Researcher: The target is a type II toxin-antitoxin system RelE/ParE family toxin from Sphingomonadales: MTKFRLTPEVDSDLEDIADYIIRDNPERALSFVDEVVAKFRVIGERPESFPLVEGLPWPLRSALHGNYRILFEIIDDLPHILRVIHGARDIDSLF

The starting nanobody, numbered sequentially along its chain, is: EVQLVESGGGLVQAGGSLRLSCVASGITDDLYLAAWYRQPPGNERDWVATIIYWLTFYADSVKGRFTVSRDNAKNTLYLQMNSLEPEDTATYYCWDYKRKIWGQGTLVTVSS

Predicted structure:
Amino acid sequence: MTKFRLTPEVDSDLEDIADYIIRDNPERALSFVDEVVAKFRVIGERPESFPLVEGLPWPLRSALHGNYRILFEIIDDLPHILRVIHGARDIDSLF
Amino acid sequence: EVQLVESGGGLVQAGGSLRLSCVASGITDDLYLAAWYRQPPGNERDWVATIIYWLTFYADSVKGRFTVSRDNAKNTLYLQMNSLEPEDTATYYCWDYKRKIWGQGTLVTVSS
């Protein structure tokens, strides 16, 4: 049983990131997505171990992976992964 | 011991199609992270296509013509090659990222 849910935006985010990497380093694109999926599983196991994003009026959480952030919220004890974004990106502009 | 065996290569006229298979034997888990490479005669091995869980990616030279897919029940990776051109002539290899192993290759020859 999968302990997390992905939005369609995550598919697009991963496609964009992997397509950027794969042009120069196909093996790194594989390892990057595998690492991110592994992090999704960690989020599913212990979602409340990841910090809340400061300054938002709802309980959005963030998990770091390299230069990227995985944004999720917990709904009925199930994490919903919303986005995978570069860490320099302004979270407020996404919501 | 884990082995990858490619098949489906052969001689085909330009504009034709082939479907390559890569069967993984001796593994107990799915072939989620895998790729196709090709080595043209006298040249280095070039990346062709990658499957990463539910995502697929293609080299620019094959986009729109080649499709990679996977059948987890059969532990088999496929490469559907359409609109073949003489420049597609190569030995095609599958590669399993998790185990860092290559298959032995299957030769594709595209005649003009």
């Amino acid at each position: 049983m999968t302990k997390f849910r992905l939005t369609p935006e995550v598919d697009s985010d991963l496609e964009d990131i992997a397509d950027y990497i794969i042009r120069d380093n196909p093996e790194r694109a594989l390892s990057f997505v595998d690492e991110v999926v592994a992090k999704f599983r960690v989020i599913g196991e212990r979602p409340e171990s990841f910090p809340l994003v400061e300054g938002l009026p709802w309980p959005l959480r963030s998990a770091l992976h390299g230069n990227y952030r995985i944004l999720f919220e917990i709904i009925d004890d199930l994490p919903h992964i919303l986005r995978v974004i570069h860490g320099a990106r302004d979270i407020d502009s996404l919501f | 011991e884990v082995q990858l065996v490619e098949s489906g290569g052969g001689l085909v006229q330009a504009g034709g199609s082939l479907r390559l298979s890569c069967v993984a034997s001796g593994i107990t888990d799915d072939l989620y992270l895998a790729a196709w490479y090709r080595q043209p005669p006298g040249n280095e091995r070039d990346w062709v296509a990658t499957i990463i869980y539910w995502l697929t990616f293609y080299a620019d030279s094959v986009k729109g013509r080649f499709t990679v897919s996977r059948d987890n029940a059969k532990n088999t990776l496929y490469l559907q090659m359409n609109s073949l051109e003489p420049e597609d002539t190569a030995t095609y290899y599958c590669w399993d990222y998790k185990r860092k192993i290559w298959g032995q290759g299957t030769l594709v020859t595209v005649s003009s």

Modeller: Every structure and effect on binding here comes from computation, not experiment.

Researcher: The first candidate is Ile52Leu/Trp95Tyr. The binder's Ile52, in CDR2, touches target Leu30 and Val33, while its Trp95, in CDR3, touches target Glu27 and Leu30. Is this a better binder?

Modeller: No, they're predicted to be on par, so the starting design remains the parent. Leu52 adds target Ala29, Tyr95 makes no lasting contact, and the binder shifts, taking its framework Trp47 off target Ile22 and Pro26. Gains and losses may cancel.

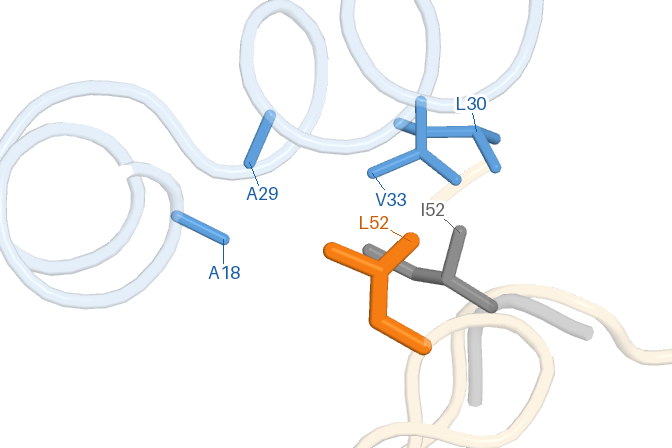
Ile52Leu is shown with the old side chain gray, the new one orange, and target Ala18, Ala29, Leu30 and Val33 blue. These views use one predicted model apiece and draw its polar contacts as dashes; the text counts only contacts that most of the models share.

Researcher: Imagine Ile52Tyr/Leu55Val, which also changes the CDR2 leucine lying against target Leu14 and Glu15. How does affinity compare?

Modeller: Predicted affinity is far lower, with no reliable binding arrangement. Tyrosine may crowd the target helix, or valine may fall short of it.

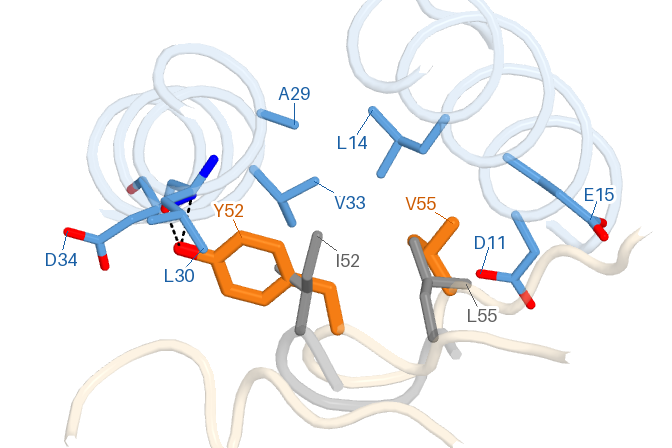
Ile52Tyr/Leu55Val is shown with target Asp11, Leu14, Glu15, Leu30 and Val33.

Researcher: Does Ile52Val, trimming the side chain that meets target Leu30 and Val33, improve or spoil binding?

Modeller: It's predicted to improve it, and this becomes the parent. Val52 keeps only target Val33, and binder Asp60 loses its salt bridge to target Arg23. Those losses don't explain the gain, though a smaller branched side chain may fit more easily.

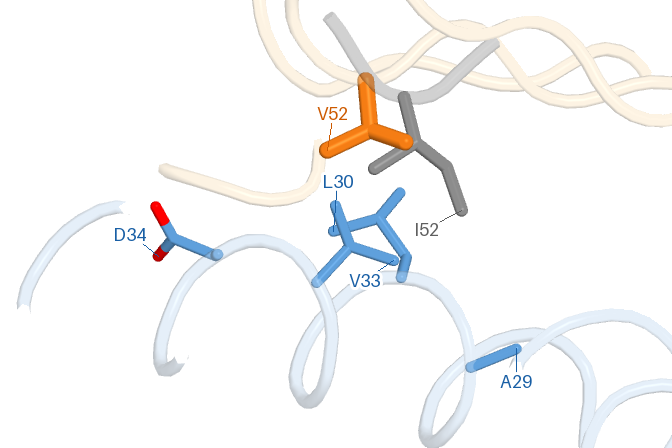
Ile52Val is shown with target Ala29, Leu30, Val33 and Asp34.

Researcher: In CDR1, Leu33 rests against target Leu30 and Asp34. Is the Leu33Lys version a better binder?

Modeller: No, it's predicted to be far poorer, and its placement is uncertain. Lysine could pair with the aspartate, but probably suits the target's hydrophobic Leu30 less well than leucine does.

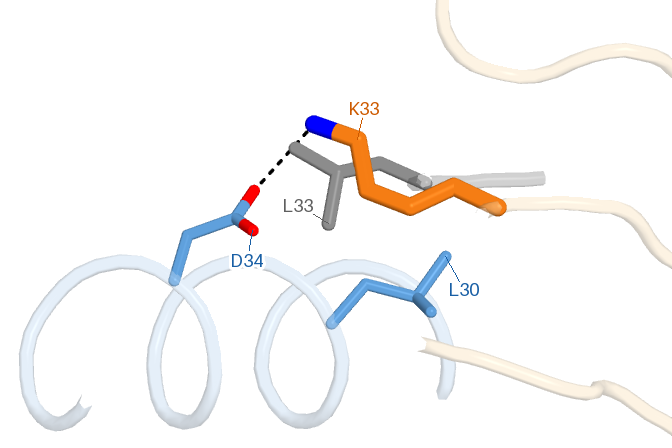
Leu33Lys is shown with target Leu30 and Asp34.

Researcher: Take Tyr53Asn/Leu55Phe in CDR2. Tyr53 hydrogen-bonds to target Asp34 and touches target Val37; Leu55 now meets target Asp11 and Leu14. What happens to affinity?

Modeller: It's expected to fall sharply, and no dependable complex emerges. Asparagine may lack tyrosine's reach, or phenylalanine may be too bulky; their effects can't be separated.

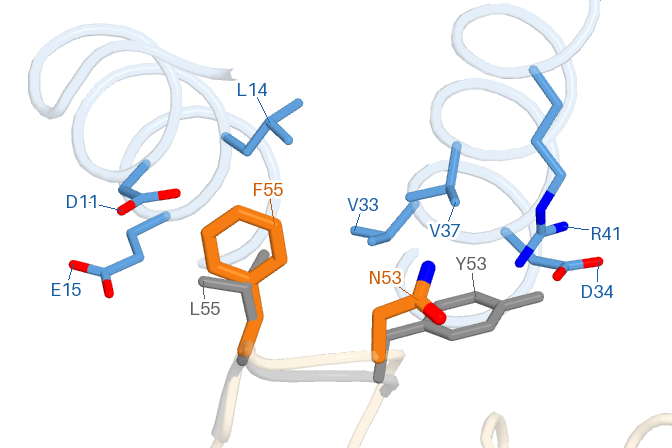
Tyr53Asn/Leu55Phe is shown with target Asp11, Leu14, Glu15, Asp34 and Val37.

Researcher: Leu33Tyr/Lys98Ser changes the leucine beside target Leu30 and Asp34, plus a CDR3 lysine with no stable contact. Does it help or hurt?

Modeller: It hurts predicted binding badly, leaving the new contacts uncertain. An oversized ring at binder position 33 is a plausible cause, though Ser98 could contribute.

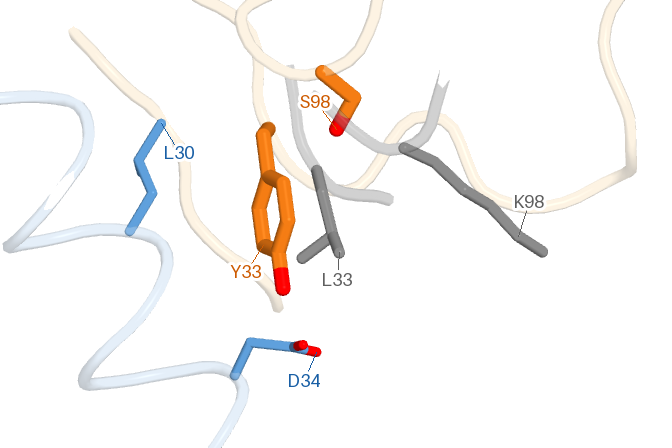
Leu33Tyr/Lys98Ser is shown with target Leu30 and Asp34.

Researcher: CDR1's Ala34 only grazes target Leu30, while binder Tyr53 engages target Asp34 and Val37. Is Ala34Pro/Tyr53Leu a better binder?

Modeller: No, it's modelled as much poorer, without a convincing fit. Proline may distort the backbone, and leucine cannot supply tyrosine's hydrogen bond.

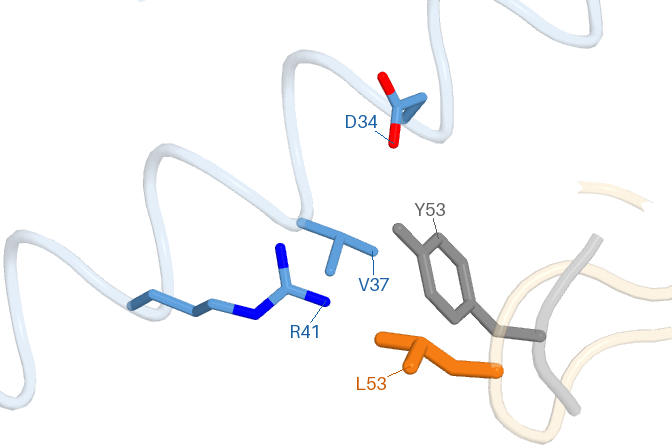
Tyr53Leu is shown with target Asp34, Val37 and Arg41.

Researcher: Suppose CDR3 carries Tyr97Phe/Lys100Asn. Tyr97 lies against target Glu27, Leu30 and Ser31, and binder Lys100 forms a salt bridge with that glutamate. How does affinity compare?

Modeller: Predicted affinity is roughly unchanged, so the parent stays. Phe97 keeps the same partners, while Asn100 loses the bridge. Neither the hydroxyl nor that charge pair seems essential.

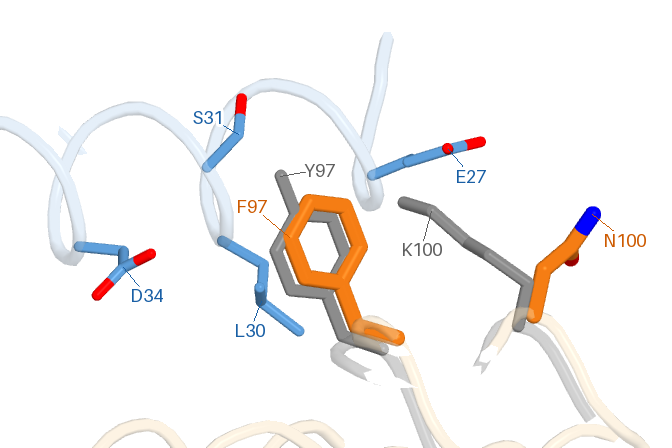
Tyr97Phe/Lys100Asn is shown with target Glu27, Leu30, Ser31 and Asp34.

Researcher: Does Tyr97His, shrinking the ring beside target Glu27, Leu30 and Ser31, improve or spoil binding?

Modeller: It seems to do neither in the predictions, and isn't kept. His97 touches only target Leu30, and binder Lys100 loses its bridge. A ring against that leucine may be enough.

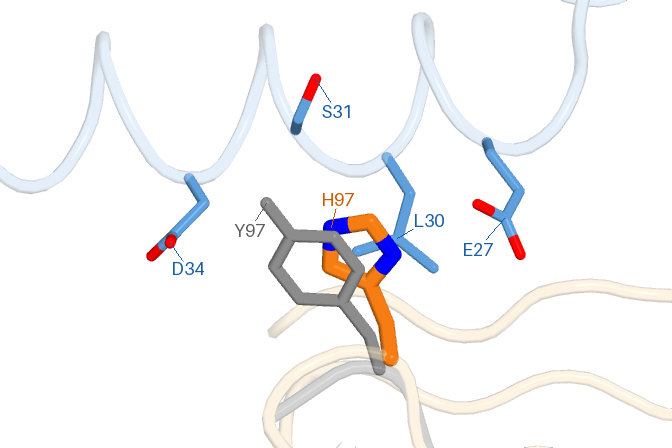
Tyr97His is shown with target Glu27, Leu30, Ser31 and Asp34.

Researcher: Leu33Phe/Tyr97Ile changes binder residues that both touch target Leu30. Does it bind better than the parent?

Modeller: No, predicted binding is far weaker, with no trustworthy placement. Phenylalanine may crowd this patch, or isoleucine may cover it less well than a flat ring.

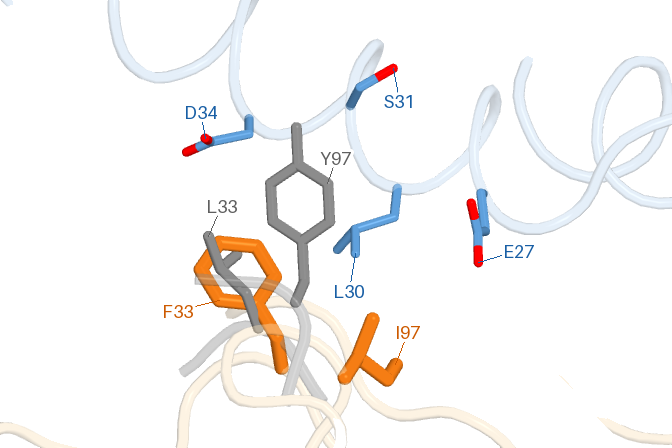
Leu33Phe/Tyr97Ile is shown with target Glu27, Leu30, Ser31 and Asp34.

Researcher: Binder Val52 touches target Val33, and binder Trp95 touches target Glu27. Where does Val52Gly/Trp95Tyr leave affinity?

Modeller: Much lower, by prediction, with the interface unresolved. Glycine removes a hydrophobic side chain and may loosen CDR2. Tyr95 is tolerated alongside Leu52, which points toward glycine without isolating it.

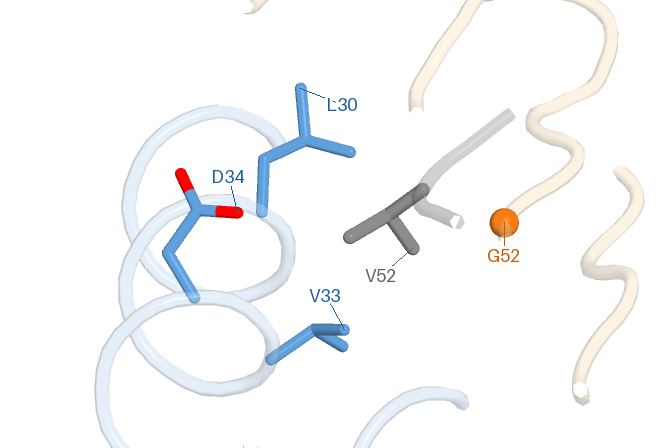
Val52Gly is shown with target Leu30, Val33 and Asp34.

Researcher: Leu55Arg/Tyr97Thr replaces the leucine on target Asp11 and Leu14, and the ring on target Glu27, Leu30 and Ser31. Does that improve or spoil binding?

Modeller: It's expected to spoil it severely, and no clear arrangement emerges. Arginine may suit target Leu14 poorly despite the nearby acids, and threonine offers less packing surface than tyrosine.

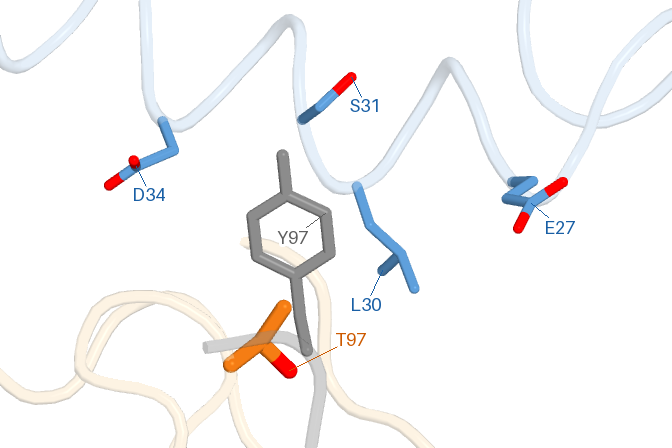
Tyr97Thr is shown with target Glu27, Leu30, Ser31 and Asp34.

Researcher: Is Leu33Phe/Lys98Ser a better binder? The leucine meets target Leu30 and Asp34, while the lysine has no regular partner.

Modeller: No, it's computed to be far poorer, with no credible contacts to describe. Every candidate with a ring at binder position 33 fares badly, suggesting limited room, although each carries another replacement.

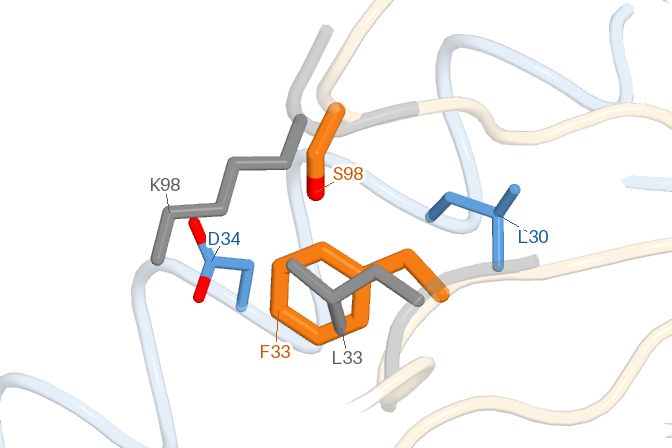
Leu33Phe/Lys98Ser is shown with target Leu30 and Asp34.

Researcher: Imagine Thr50Met/Tyr97His. CDR2's Thr50 touches only target Leu30, and binder Tyr97 touches target Glu27, Leu30 and Ser31. How does affinity compare?

Modeller: Predicted affinity is higher, and both replacements join Val52 in the parent. Met50 reaches target Ile22, Ala29 and Leu30; His97 retains target Glu27 and Leu30, while binder Trp95 leaves that glutamate. Since Tyr97His alone is neutral, the gain probably comes from methionine filling the hydrophobic space between the target's helices.

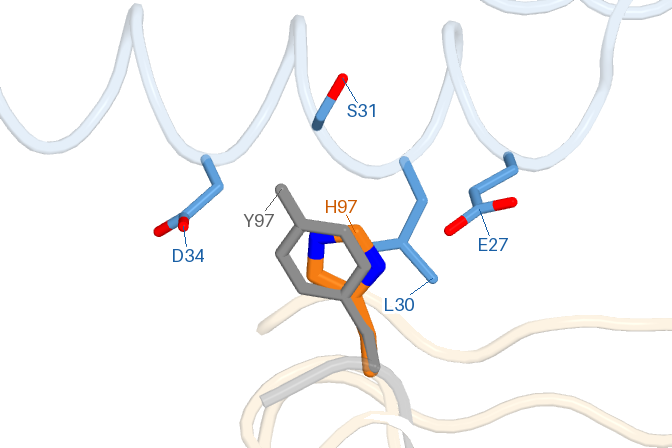
Tyr97His is shown with target Glu27, Leu30, Ser31 and Asp34.

Researcher: In this parent, Leu33 still touches target Leu30 and Asp34, and Lys100 pairs with target Glu27. Does Leu33Lys/Lys100Arg help or hurt?

Modeller: It hurts modelled binding greatly. Arg100 keeps the bridge, while Lys33 keeps leucine's partners and forms a salt bridge to target Asp34. Binder Lys63 also pairs with target Asp19. The new bridges may not repay the cost of putting charge against target Leu30.

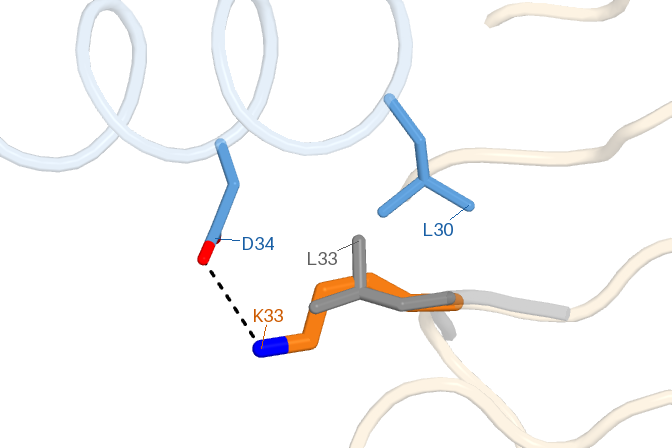
Leu33Lys is shown with target Leu30 and Asp34.

Researcher: Thr28, in CDR1, has no persistent target contact. Is the Thr28Asp version a better binder?

Modeller: No, they're predicted to be on par, and the parent stays. Asp28 finds no partner either, which probably explains the indifference.

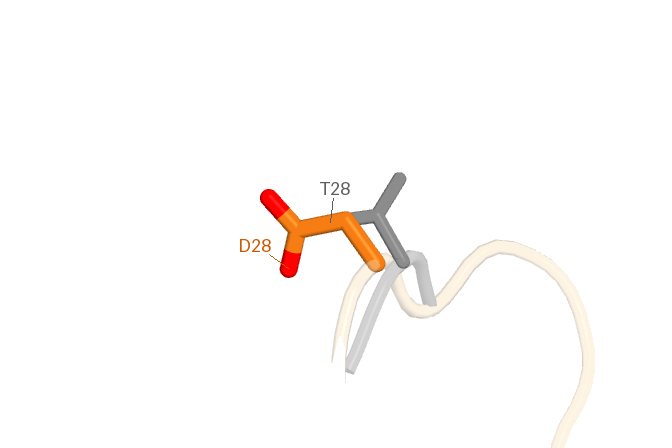
Thr28Asp is shown with no target residue near enough to draw.

Researcher: Consider Tyr32Asp/Leu33Lys in CDR1. Tyr32 lacks a stable contact, while Leu33 meets target Leu30 and Asp34. What happens to affinity?

Modeller: It's predicted to be lower than the parent's. Asp32 stays unengaged, Lys33 bridges to target Asp34, and framework Asp60 and Lys63 pair with target Arg23 and Asp19, respectively. Again, added salt bridges seem not to compensate for losing leucine.

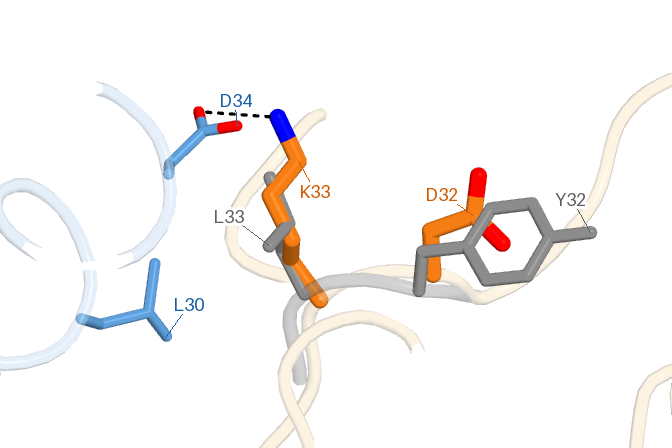
Tyr32Asp/Leu33Lys is shown with target Leu30 and Asp34.

Researcher: Does Met50Leu, changing the side chain against target Ile22, Ala29 and Leu30, improve or spoil binding?

Modeller: It's predicted to do neither, and isn't carried forward. Leu50 trades target Ala29 for Pro26 and keeps the others. Elsewhere, binder Phe57 gains target Asp19, while some contacts lapse, including binder Leu33's with target Leu30. Either hydrophobic side chain appears able to fill this space.

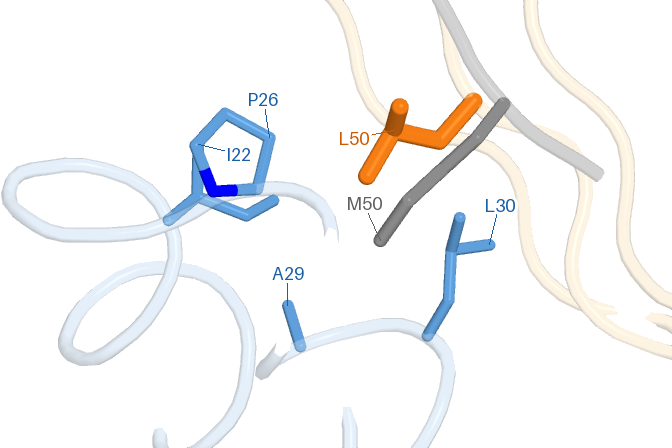
Met50Leu is shown with target Ile22, Pro26, Ala29 and Leu30.

Researcher: Which design is best overall?

Modeller: Ile52Val/Thr50Met/Tyr97His, which is predicted to bind far better than the start, with moderate confidence in its interface. Its sequence is: EVQLVESGGGLVQAGGSLRLSCVASGITDDLYLAAWYRQPPGNERDWVAMIVYWLTFYADSVKGRFTVSRDNAKNTLYLQMNSLEPEDTATYYCWDHKRKIWGQGTLVTVSS

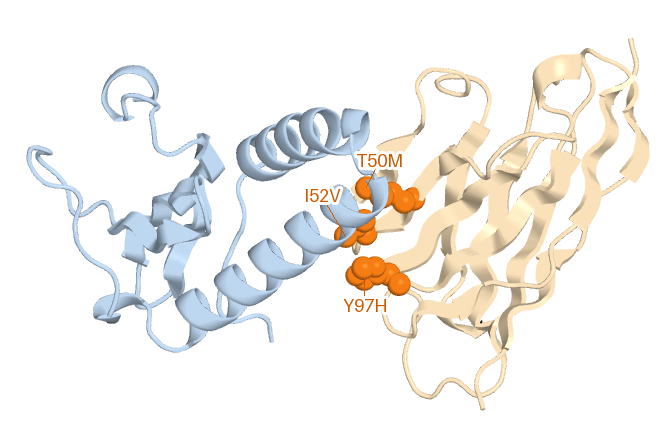
The whole final complex is shown with the target pale blue, the binder pale orange, and its Met50, Val52 and His97 side chains as orange spheres.

Researcher: What does this target want from a binder?

Modeller: The predictions favor well-sized hydrophobic side chains against its helices, especially around target Leu30. On the binder, that means leucine at 33, methionine or leucine at 50, and valine at 52. Position 97 accepts a tyrosine, phenylalanine or histidine ring.

CDR2 carries much of the remaining modelled interface. Tyr53 and Trp54 hydrogen-bond to target Asp34 and Asp11, respectively, and both lie against target Val37. Binder Leu55 covers target Leu14, while Phe57 and framework Trp47 meet target Ile22. No candidate changes binder positions 47, 54 or 57, so their value is inferred from contacts alone.

The predictions disfavor lysine at binder position 33, even when it forms a salt bridge. Less certainly, because these come in paired replacements, they disfavor rings at 33, glycine or tyrosine at 52, proline at 34, non-aromatic residues at 97, and replacing Tyr53 or Leu55. Despite the target's acidic residues, they favor a close hydrophobic fit over extra charge pairs.